Researcher: How does the starting design sit? It is a nanobody against a cobalamin synthesis CobW domain protein from Actinomycetes.

Target sequence: MHTGQAEQGGQGGHVHADSVTVRAAGPVDAAALVDLLEDPPPSAYRIKGVVAVDAGRGARPYVVNVVGRQVHIATGPEGVEPGLVAIGTSLDKAAVRARLEGALRPARGRSTRDGVRRLVQHKRLSV

Starting nanobody, numbered sequentially along the chain: EVQLVESGGGLVQPGGSLRLSCAASGRTSSIDGVGWFRQAPGQEREFVALIDLSSGSTDYSDSAKGRFTISRDNAKNTVYLQMNSLKPEDTGVYFCAADKLDLDPFSYWGQGTQVTVSS

In silico complex, binder last:
């Protein structure tokens, strides 16, 4: 439960976006992930990461991005550390961490049909 | 390794416009997002605008919405901030920053370009 090194606002004068990082232990539930992406914390201007999901052909990595209220999902590369980072202004870090942890809930096998359908629809609508 | 260089800052009258550029060099294919931040003397650096390079999606701070537009030219590895209807409150050093597809927010920062809006 190492929190990644978060940038601290104001210190050093160079660096200072607020952020919360949560690493994924393995494949996640598609519905839990998409619930977050469709309703992100309002203080976060970006959520990004790579997360493995079993959408029916084994677990595969997906790149996820939320900027403003726009959700973008694409097939992701291998070898990137799985997880999510939320970046924002004056984040309520405990509340944001809880939201990310909920989204990264480990899957118990395949994700539900509804969760997979929502994930796939976002991927299809992404350029 | 990525280097970012801002340009386009200067002195402008209230109501005027400036376009800032953030030119990236080095391993630019690793960049996933570019943001603009600003810092007035004695203040913390604050978020202005962000563009996600994979989707083209953008977001803005409340103070920037409606006046500033972030955009990109992939052929030139350059991100722009068009600033219209400038106010004295917009005065500060403007930094561009970039991140990679990883869990670190904004790993690369430019040196900044001064914008001064005289009243």
């Amino acid at each position: 439960m190492h929190t990644g090194q978060a940038e601290q606002g104001g210190q050093g004068g160079h660096v200072h976006a607020d952020s919360v990082t949560v690493r994924a232990a393995g494949p996640v539930d598609a519905a839990a992930l998409v619930d977050l992406l469709e309703d992100p914390p309002p203080s976060a201007y970006r959520i990004k990461g790579v997360v493995a999901v079993d959408a029916g052909r084994g677990a595969r990595p997906y790149v996820v991005n939320v900027v403003g209220r726009q959700v973008h999902i694409a097939t992701g590369p291998e070898g990137v550390e799985p997880g999510l980072v939320a970046i924002g202004t004056s984040l309520d870090k405990a509340a944001v961490r809880a939201r990310l942890e909920g989204a990264l809930r480990p899957a118990r096998g395949r994700s539900t049909r509804d969760g997979v359908r929502r994930l796939v629809q976002h991927k299809r609508l992404s350029v | 390794e990525v280097q970012l260089v801002e340009s386009g800052g200067g002195l402008v009258q209230p109501g005027g416009s400036l376009r800032l550029s953030c030119a990236a060099s080095g391993r630019t294919s690793s960049i996933d997002g570019v943001g603009w931040f600003r810092q007035a003397p004695g203040q913390e650096r604050e978020f202005v605008a962000l563009i996600d390079l994979s989707s083209g999606s953008t977001d803005y701070s409340d103070s920037a919405k409606g006046r500033f537009t972030i955009s990109r030219d992939n052929a030139k590895n350059t991100v722009y901030l068009q600033m219209n209807s400038l106010k004295p409150e917009d005065t500060g050093v403007y930094f561009c920053a970039a991140d990679k597809l990883d869990l670190d927010p904004f790993s690369y920062w430019g040196q900044g370009t001064q914008v001064t809006v005289s009243s």

Modeller: The structures and binding effects are all model predictions, so experiments could tell a different story. The binder's CDR3 surrounds target Lys48 with backbone hydrogen bonds and salt bridges, while its Leu103 rests against target Thr21, Glu81, Gly83 and Leu84. CDR2 covers target Val67, and the framework meets target His16 and Tyr45.

Researcher: Take D32N+S57P. Binder Asp32 forms a salt bridge with target Arg46, and binder Ser57 touches target Val67 and hydrogen-bonds to Gln70.

Modeller: The pair is predicted to be helpful, and becomes the current lead. Asn32 hydrogen-bonds to target Asn65, while Pro57 lies against Val67 and Gln70 without the hydrogen bond. Proline may stiffen CDR2, though either swap could supply the gain.

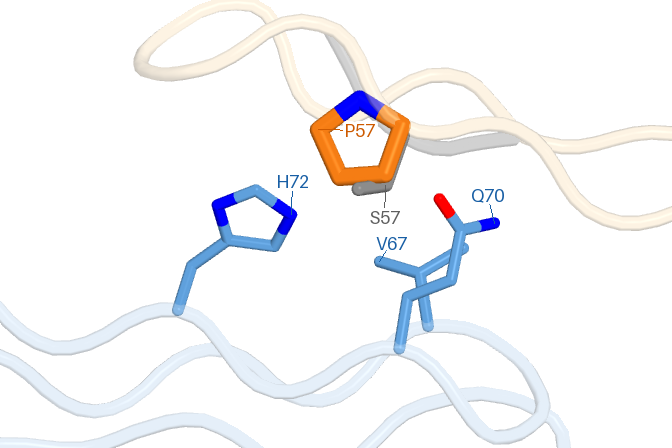
S57P beside target Val67, Gln70 and His72, with the old side chain gray, the new one orange and target residues blue. Here and below, any dashes link polar atoms that lie close in one sampled model; the text follows the consensus of the predictions, so the two can differ.

Researcher: What about D52L+L101F+D102T? Binder Asp52 pairs with target Arg46 and touches Asn65 and Val67. Binder Leu101 contacts target Val50, Val63 and Pro77, and binder Asp102 holds target Lys48 by backbone and side chain.

Modeller: Predicted affinity decreases. Leu52 keeps Asn65 and Val67, Phe101 touches only Val63, and Thr102 retains just the backbone bond. Losing the salt bridges to both Arg46 and Lys48 may be too costly.

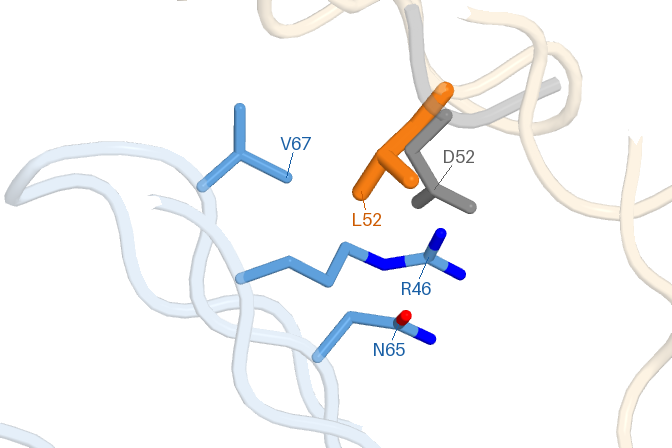
D52L with target Arg46, Asn65 and Val67.

Researcher: And D52L+P57G? That removes the same Arg46 bridge, along with the binder proline lying on target Val67 and Gln70.

Modeller: This mutant is expected to reduce affinity. Leu52 now reaches target His72, and binder Arg45 meets target Val15, but Gly57 only grazes the surface and binder Leu101 leaves target Val50. Glycine probably costs both packing and loop rigidity.

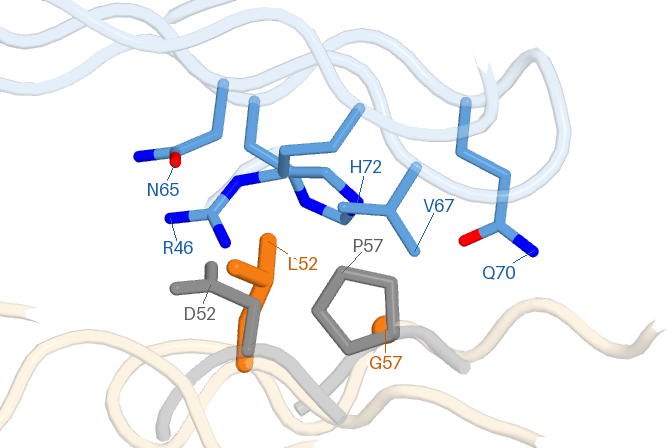
D52L+P57G near target Arg46, Asn65, Val67, Gln70 and His72.

Researcher: In P105Y+S107E, binder Pro105 starts against target Ser19 and Ile87, while binder Ser107 has no lasting contact. What happens?

Modeller: Predicted affinity falls sharply, and the binder has no reliable placement. Tyrosine may be too large for the proline's site, or CDR3 may need the proline's bend, but the added glutamate could also contribute.

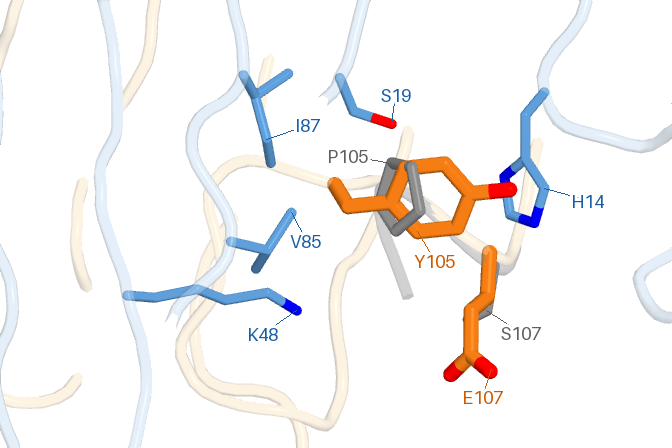
P105Y+S107E laid onto the earlier pose, with target His14, Ser19, Lys48, Val85 and Ile87.

Researcher: How does D99Y+K100E fare? Binder Asp99 bridges target Arg46 and Lys48, and the backbone of binder Lys100 bonds to Lys48.

Modeller: It is predicted to be very harmful, with no convincing complex. Tyrosine cannot replace a carboxylate between these positive side chains, and a new acid next door apparently fails to compensate.

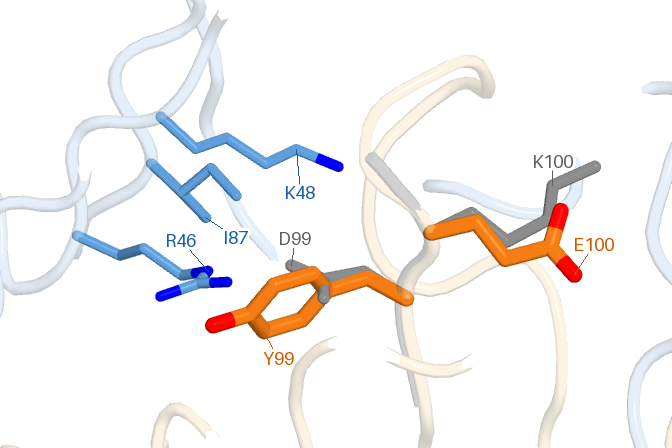
D99Y+K100E superimposed on the earlier pose, beside target Arg46, Lys48 and Ile87.

Researcher: Consider S54D+F106Y. Binder Ser54 just brushes target Asn65, and binder Phe106 leans on target Ile87.

Modeller: These swaps are expected to reduce affinity greatly, and the binding mode becomes uncertain. A hydroxyl near hydrophobic Ile87 or extra charge in CDR2 might be unfavorable, but the contacts don't settle it.

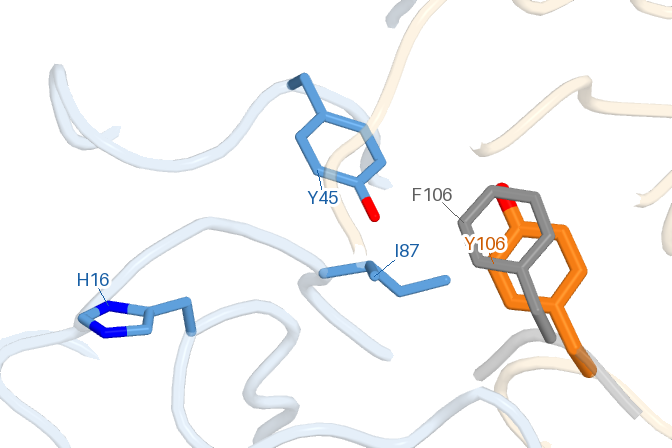
F106Y with target His16, Tyr45 and Ile87.

Researcher: What does G33S+L103D do? Binder Gly33 grazes target Arg46, and binder Leu103 nestles among target Thr21, Glu81, Gly83 and Leu84, its backbone bonded to Thr21.

Modeller: A large drop in affinity is predicted, without a dependable pose. Aspartate would put a charge into a site suited to leucine, close to negative Glu81. That seems the likelier cause, although serine could also crowd position 33.

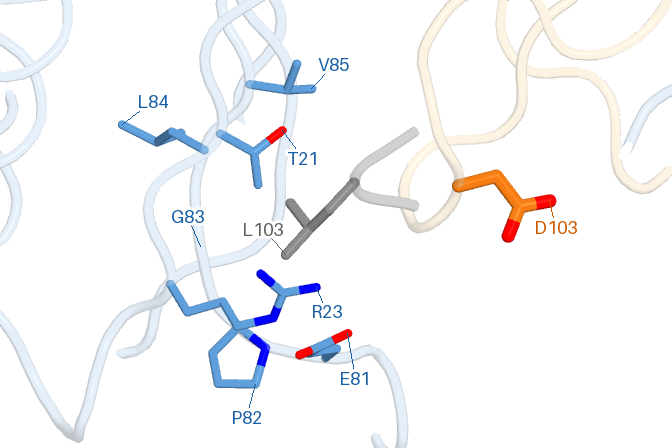
L103D placed on the earlier pose, among target Thr21, Arg23, Glu81, Pro82, Gly83, Leu84 and Val85.

Researcher: Then L50Y+K100D? Binder Leu50 sits against target Tyr45, Arg46 and Val67, and binder Lys100 gives its backbone bond to target Lys48.

Modeller: Predicted affinity decreases steeply, and no clear docking emerges. Tyrosine may overfill the space at 50. However, both mutants with an acid at 100 fare badly, so more negative charge in this already acidic loop is also suspect.

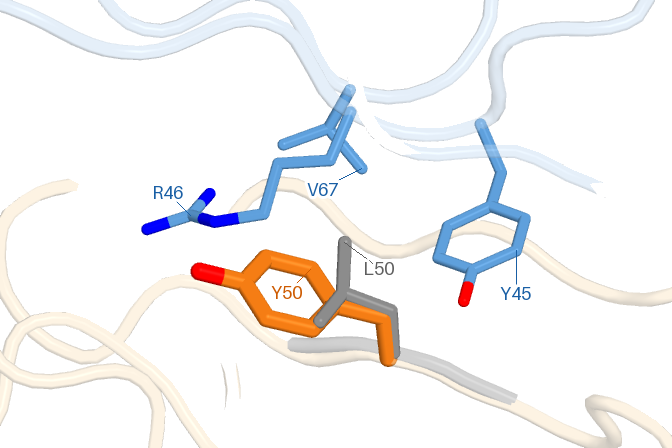
L50Y overlaid on the earlier pose, next to target Tyr45, Arg46 and Val67.

Researcher: Now D52L+L101F+F106I. Binder Asp52 pairs with target Arg46, binder Leu101 touches target Val50, Val63 and Pro77, and binder Phe106 contacts target Ile87.

Modeller: The combination is expected to enhance affinity, making it the current lead. Leu52 lies on Asn65 and Val67, Phe101 touches Val63, and Ile106 makes no lasting contact. Binder Ser55 and Pro57 lose packing against target His72 and Gln70 respectively, and binder Leu103 loses its bond to target Thr21, so contacts don't explain the gain. The earlier mutant with D52L+L101F had D102T instead of F106I, which suggests that keeping Asp102, introducing Ile106, or both make the difference.

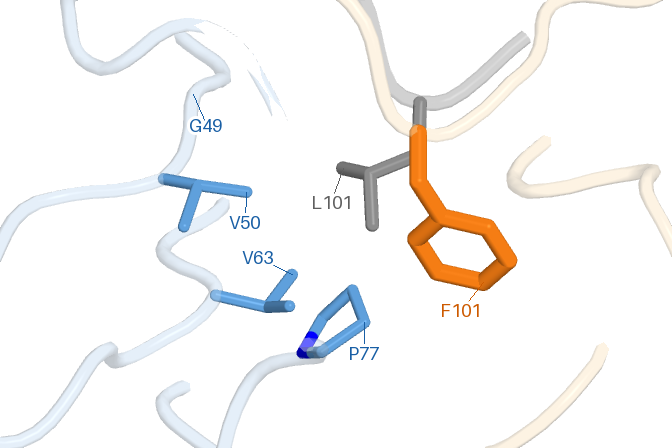
L101F near target Gly49, Val50, Val63 and Pro77.

Researcher: From there, what about L52F+D99E+P105M? Binder Leu52 covers target Asn65 and Val67, binder Asp99 bridges target Arg46 and Lys48, and binder Pro105 touches target Ser19 and Ile87.

Modeller: That is predicted to be severely harmful, leaving no trustworthy pose. Every replacement is larger, so crowding is plausible. Glutamate keeps the charge but may misplace it, and methionine lacks proline's backbone constraint.

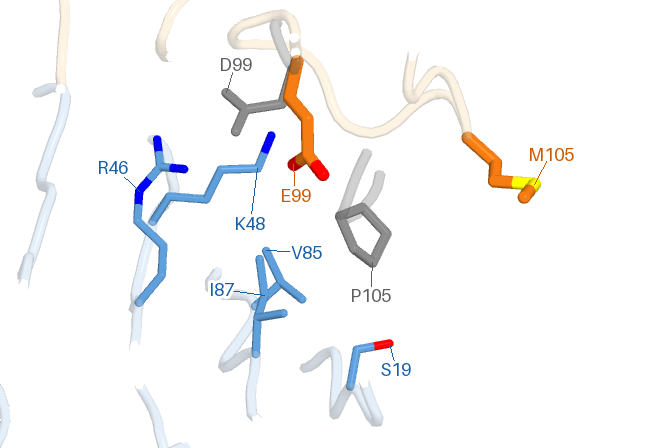
P105M+D99E set on the earlier pose, with target Ser19, Arg46, Lys48, Val85 and Ile87.

Researcher: How about L50M+T58S+L103V? Binder Leu50 touches target Arg46 and Val67, binder Thr58 makes a backbone bond to target Gln70, and binder Leu103 occupies its site by target Thr21.

Modeller: Predicted affinity goes down. Met50 keeps the same partners, but Ser58 loses the bond and only skims the target. Val103 trades target Glu81 for Val85. The lost bond or valine's shorter reach could account for the decline.

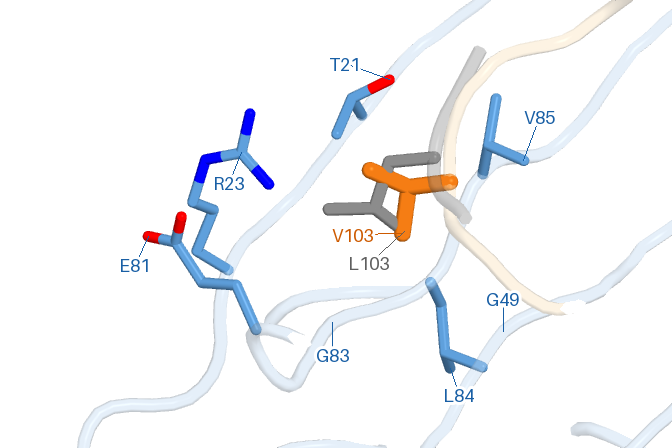
L103V among target Thr21, Arg23, Gly49, Glu81, Gly83, Leu84 and Val85.

Researcher: And L50P+S55Y+L103I? Binder Leu50 and Leu103 begin with those same contacts, and binder Ser55 hydrogen-bonds to target His72.

Modeller: This mutant is expected to reduce affinity substantially. The binder shifts, with Pro50 scarcely reaching target Val67, Tyr55 finding no steady partner, and Ile103 trading target Glu81 for Arg23. Binder Ile51 and Leu53 come into contact, while Leu52 leaves target Asn65 and Val67, and Pro57 leaves His72. Proline may distort the strand entering CDR2.

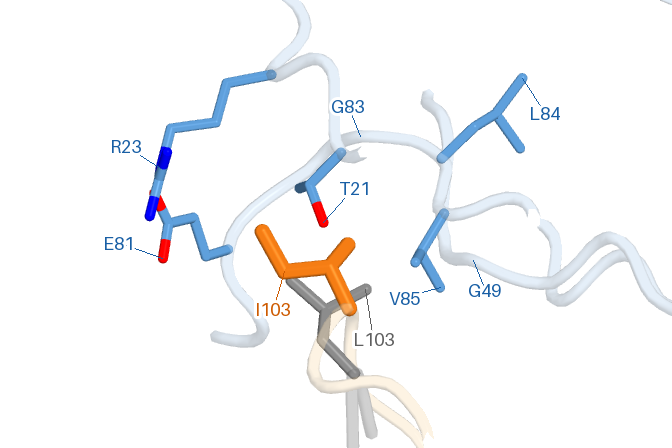
L103I surrounded by target Thr21, Arg23, Gly49, Glu81, Gly83, Leu84 and Val85.

Researcher: What comes of L53W+S55G? Binder Leu53 has no regular partner, and binder Ser55 has that bond to target His72.

Modeller: Predicted affinity increases, so this becomes the current lead. Neither new residue holds a steady contact. Elsewhere, binder Glu44 hydrogen-bonds to target His16, and the backbone of binder Arg45 pairs with that of His16. Binder Phe37, Asp99 and Pro105 lose packing on target Tyr45, Lys48 and Ser19, respectively. Glycine might ease the CDR2 turn, but the link to the framework contacts is unclear.

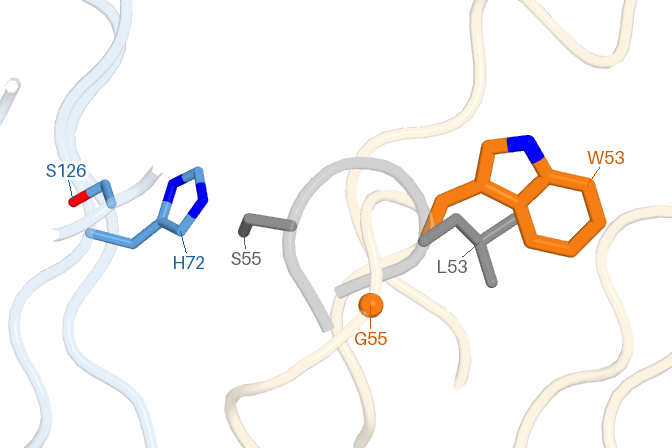
S55G+L53W with target His72 and Ser126.

Researcher: Take P105S+I106L. Binder Pro105 rests on target Ile87, and binder Ile106 has no persistent contact.

Modeller: The pair is predicted to be strongly harmful. Ser105 still touches Ile87, Leu106 brushes target Tyr45, and binder Asp99 regains packing on target Lys48. But binder Arg45 loses its backbone bonds to target His14 and His16, and binder Trp109 leaves target Val15. Every mutant replacing Pro105 does badly, so its ring may shape CDR3, though it is never swapped alone.

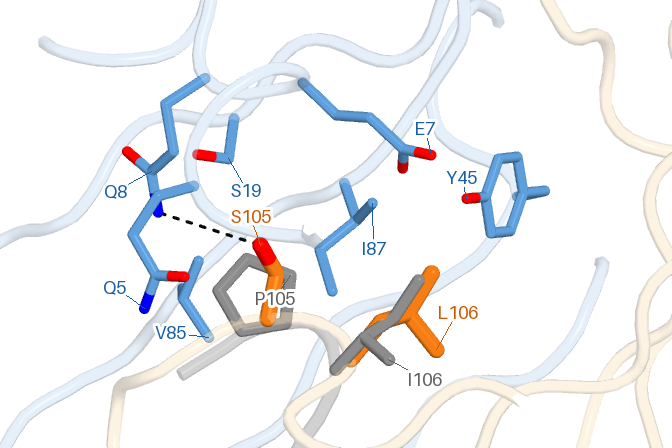
P105S+I106L with target Gln5, Glu7, Gln8, Ser19, Tyr45, Val85 and Ile87.

Researcher: What about P57G+F101L? Binder Pro57 lies across target Val67, Gln70 and His72, and binder Phe101 touches target Val63.

Modeller: These swaps are expected to reduce affinity. Leu101 adds target Pro77 and binder Pro105 regains target Ser19, but Gly57 hardly makes contact. The pose moves, breaking the framework's hydrogen bonds to target His14 and His16. As with the earlier P57G mutant, a looser CDR2 is a plausible cause.

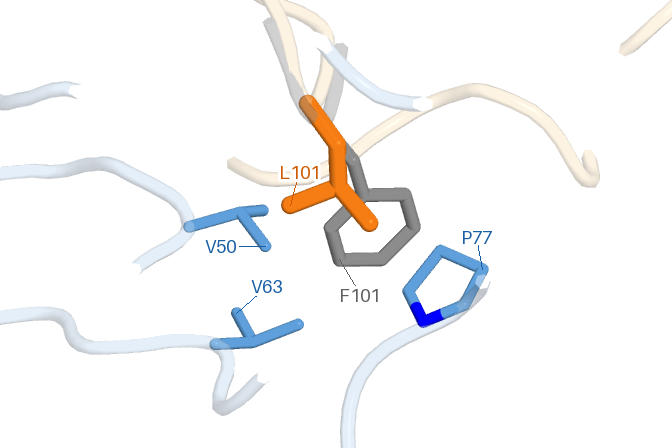
F101L beside target Val50, Val63 and Pro77.

Researcher: Which design is best overall?

Modeller: It carries D32N+D52L+L53W+S55G+S57P+L101F+F106I. Its predicted affinity is far higher than the starting design's, and its interface is modelled with confidence.

Final sequence: EVQLVESGGGLVQPGGSLRLSCAASGRTSSINGVGWFRQAPGQEREFVALILWSGGPTDYSDSAKGRFTISRDNAKNTVYLQMNSLKPEDTGVYFCAADKFDLDPISYWGQGTQVTVSS

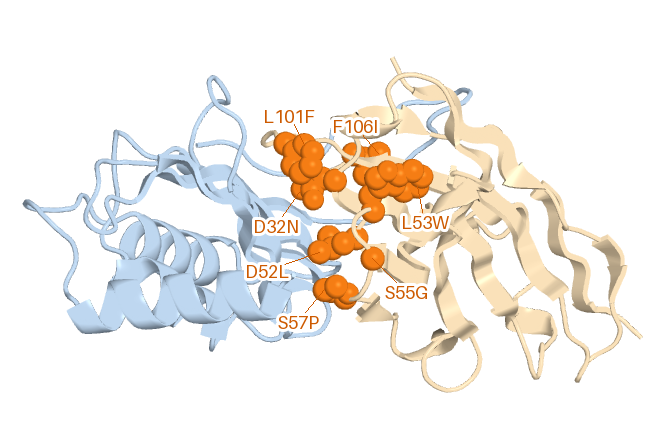
The final complex, with the target pale blue, the binder pale orange and side chains that differ from the start as orange spheres.

Researcher: So what does this target want from a binder?

Modeller: The predictions favor binder Asp99 between target Arg46 and Lys48, with Asp102 and the CDR3 backbone also holding Lys48. They favor leucine at binder 103 against target Thr21 and Leu84, proline at 105 on target Ile87, and a hydrophobic residue at 101 on target Val63.

Around target Val67, they favor compact nonpolar side chains, namely binder Leu50, Leu52 and Pro57, with binder Asn32 and Thr58 bonding to target Asn65 and Gln70. Binder Glu44, Arg45 and Trp109 hold the target's His14 to His16 stretch.

The predictions argue against acids at binder 100 or 103, tyrosine or proline at 50, glycine at 57, and replacing Asp99 or Pro105. Since every mutant combines swaps, each of these single-position preferences remains an inference.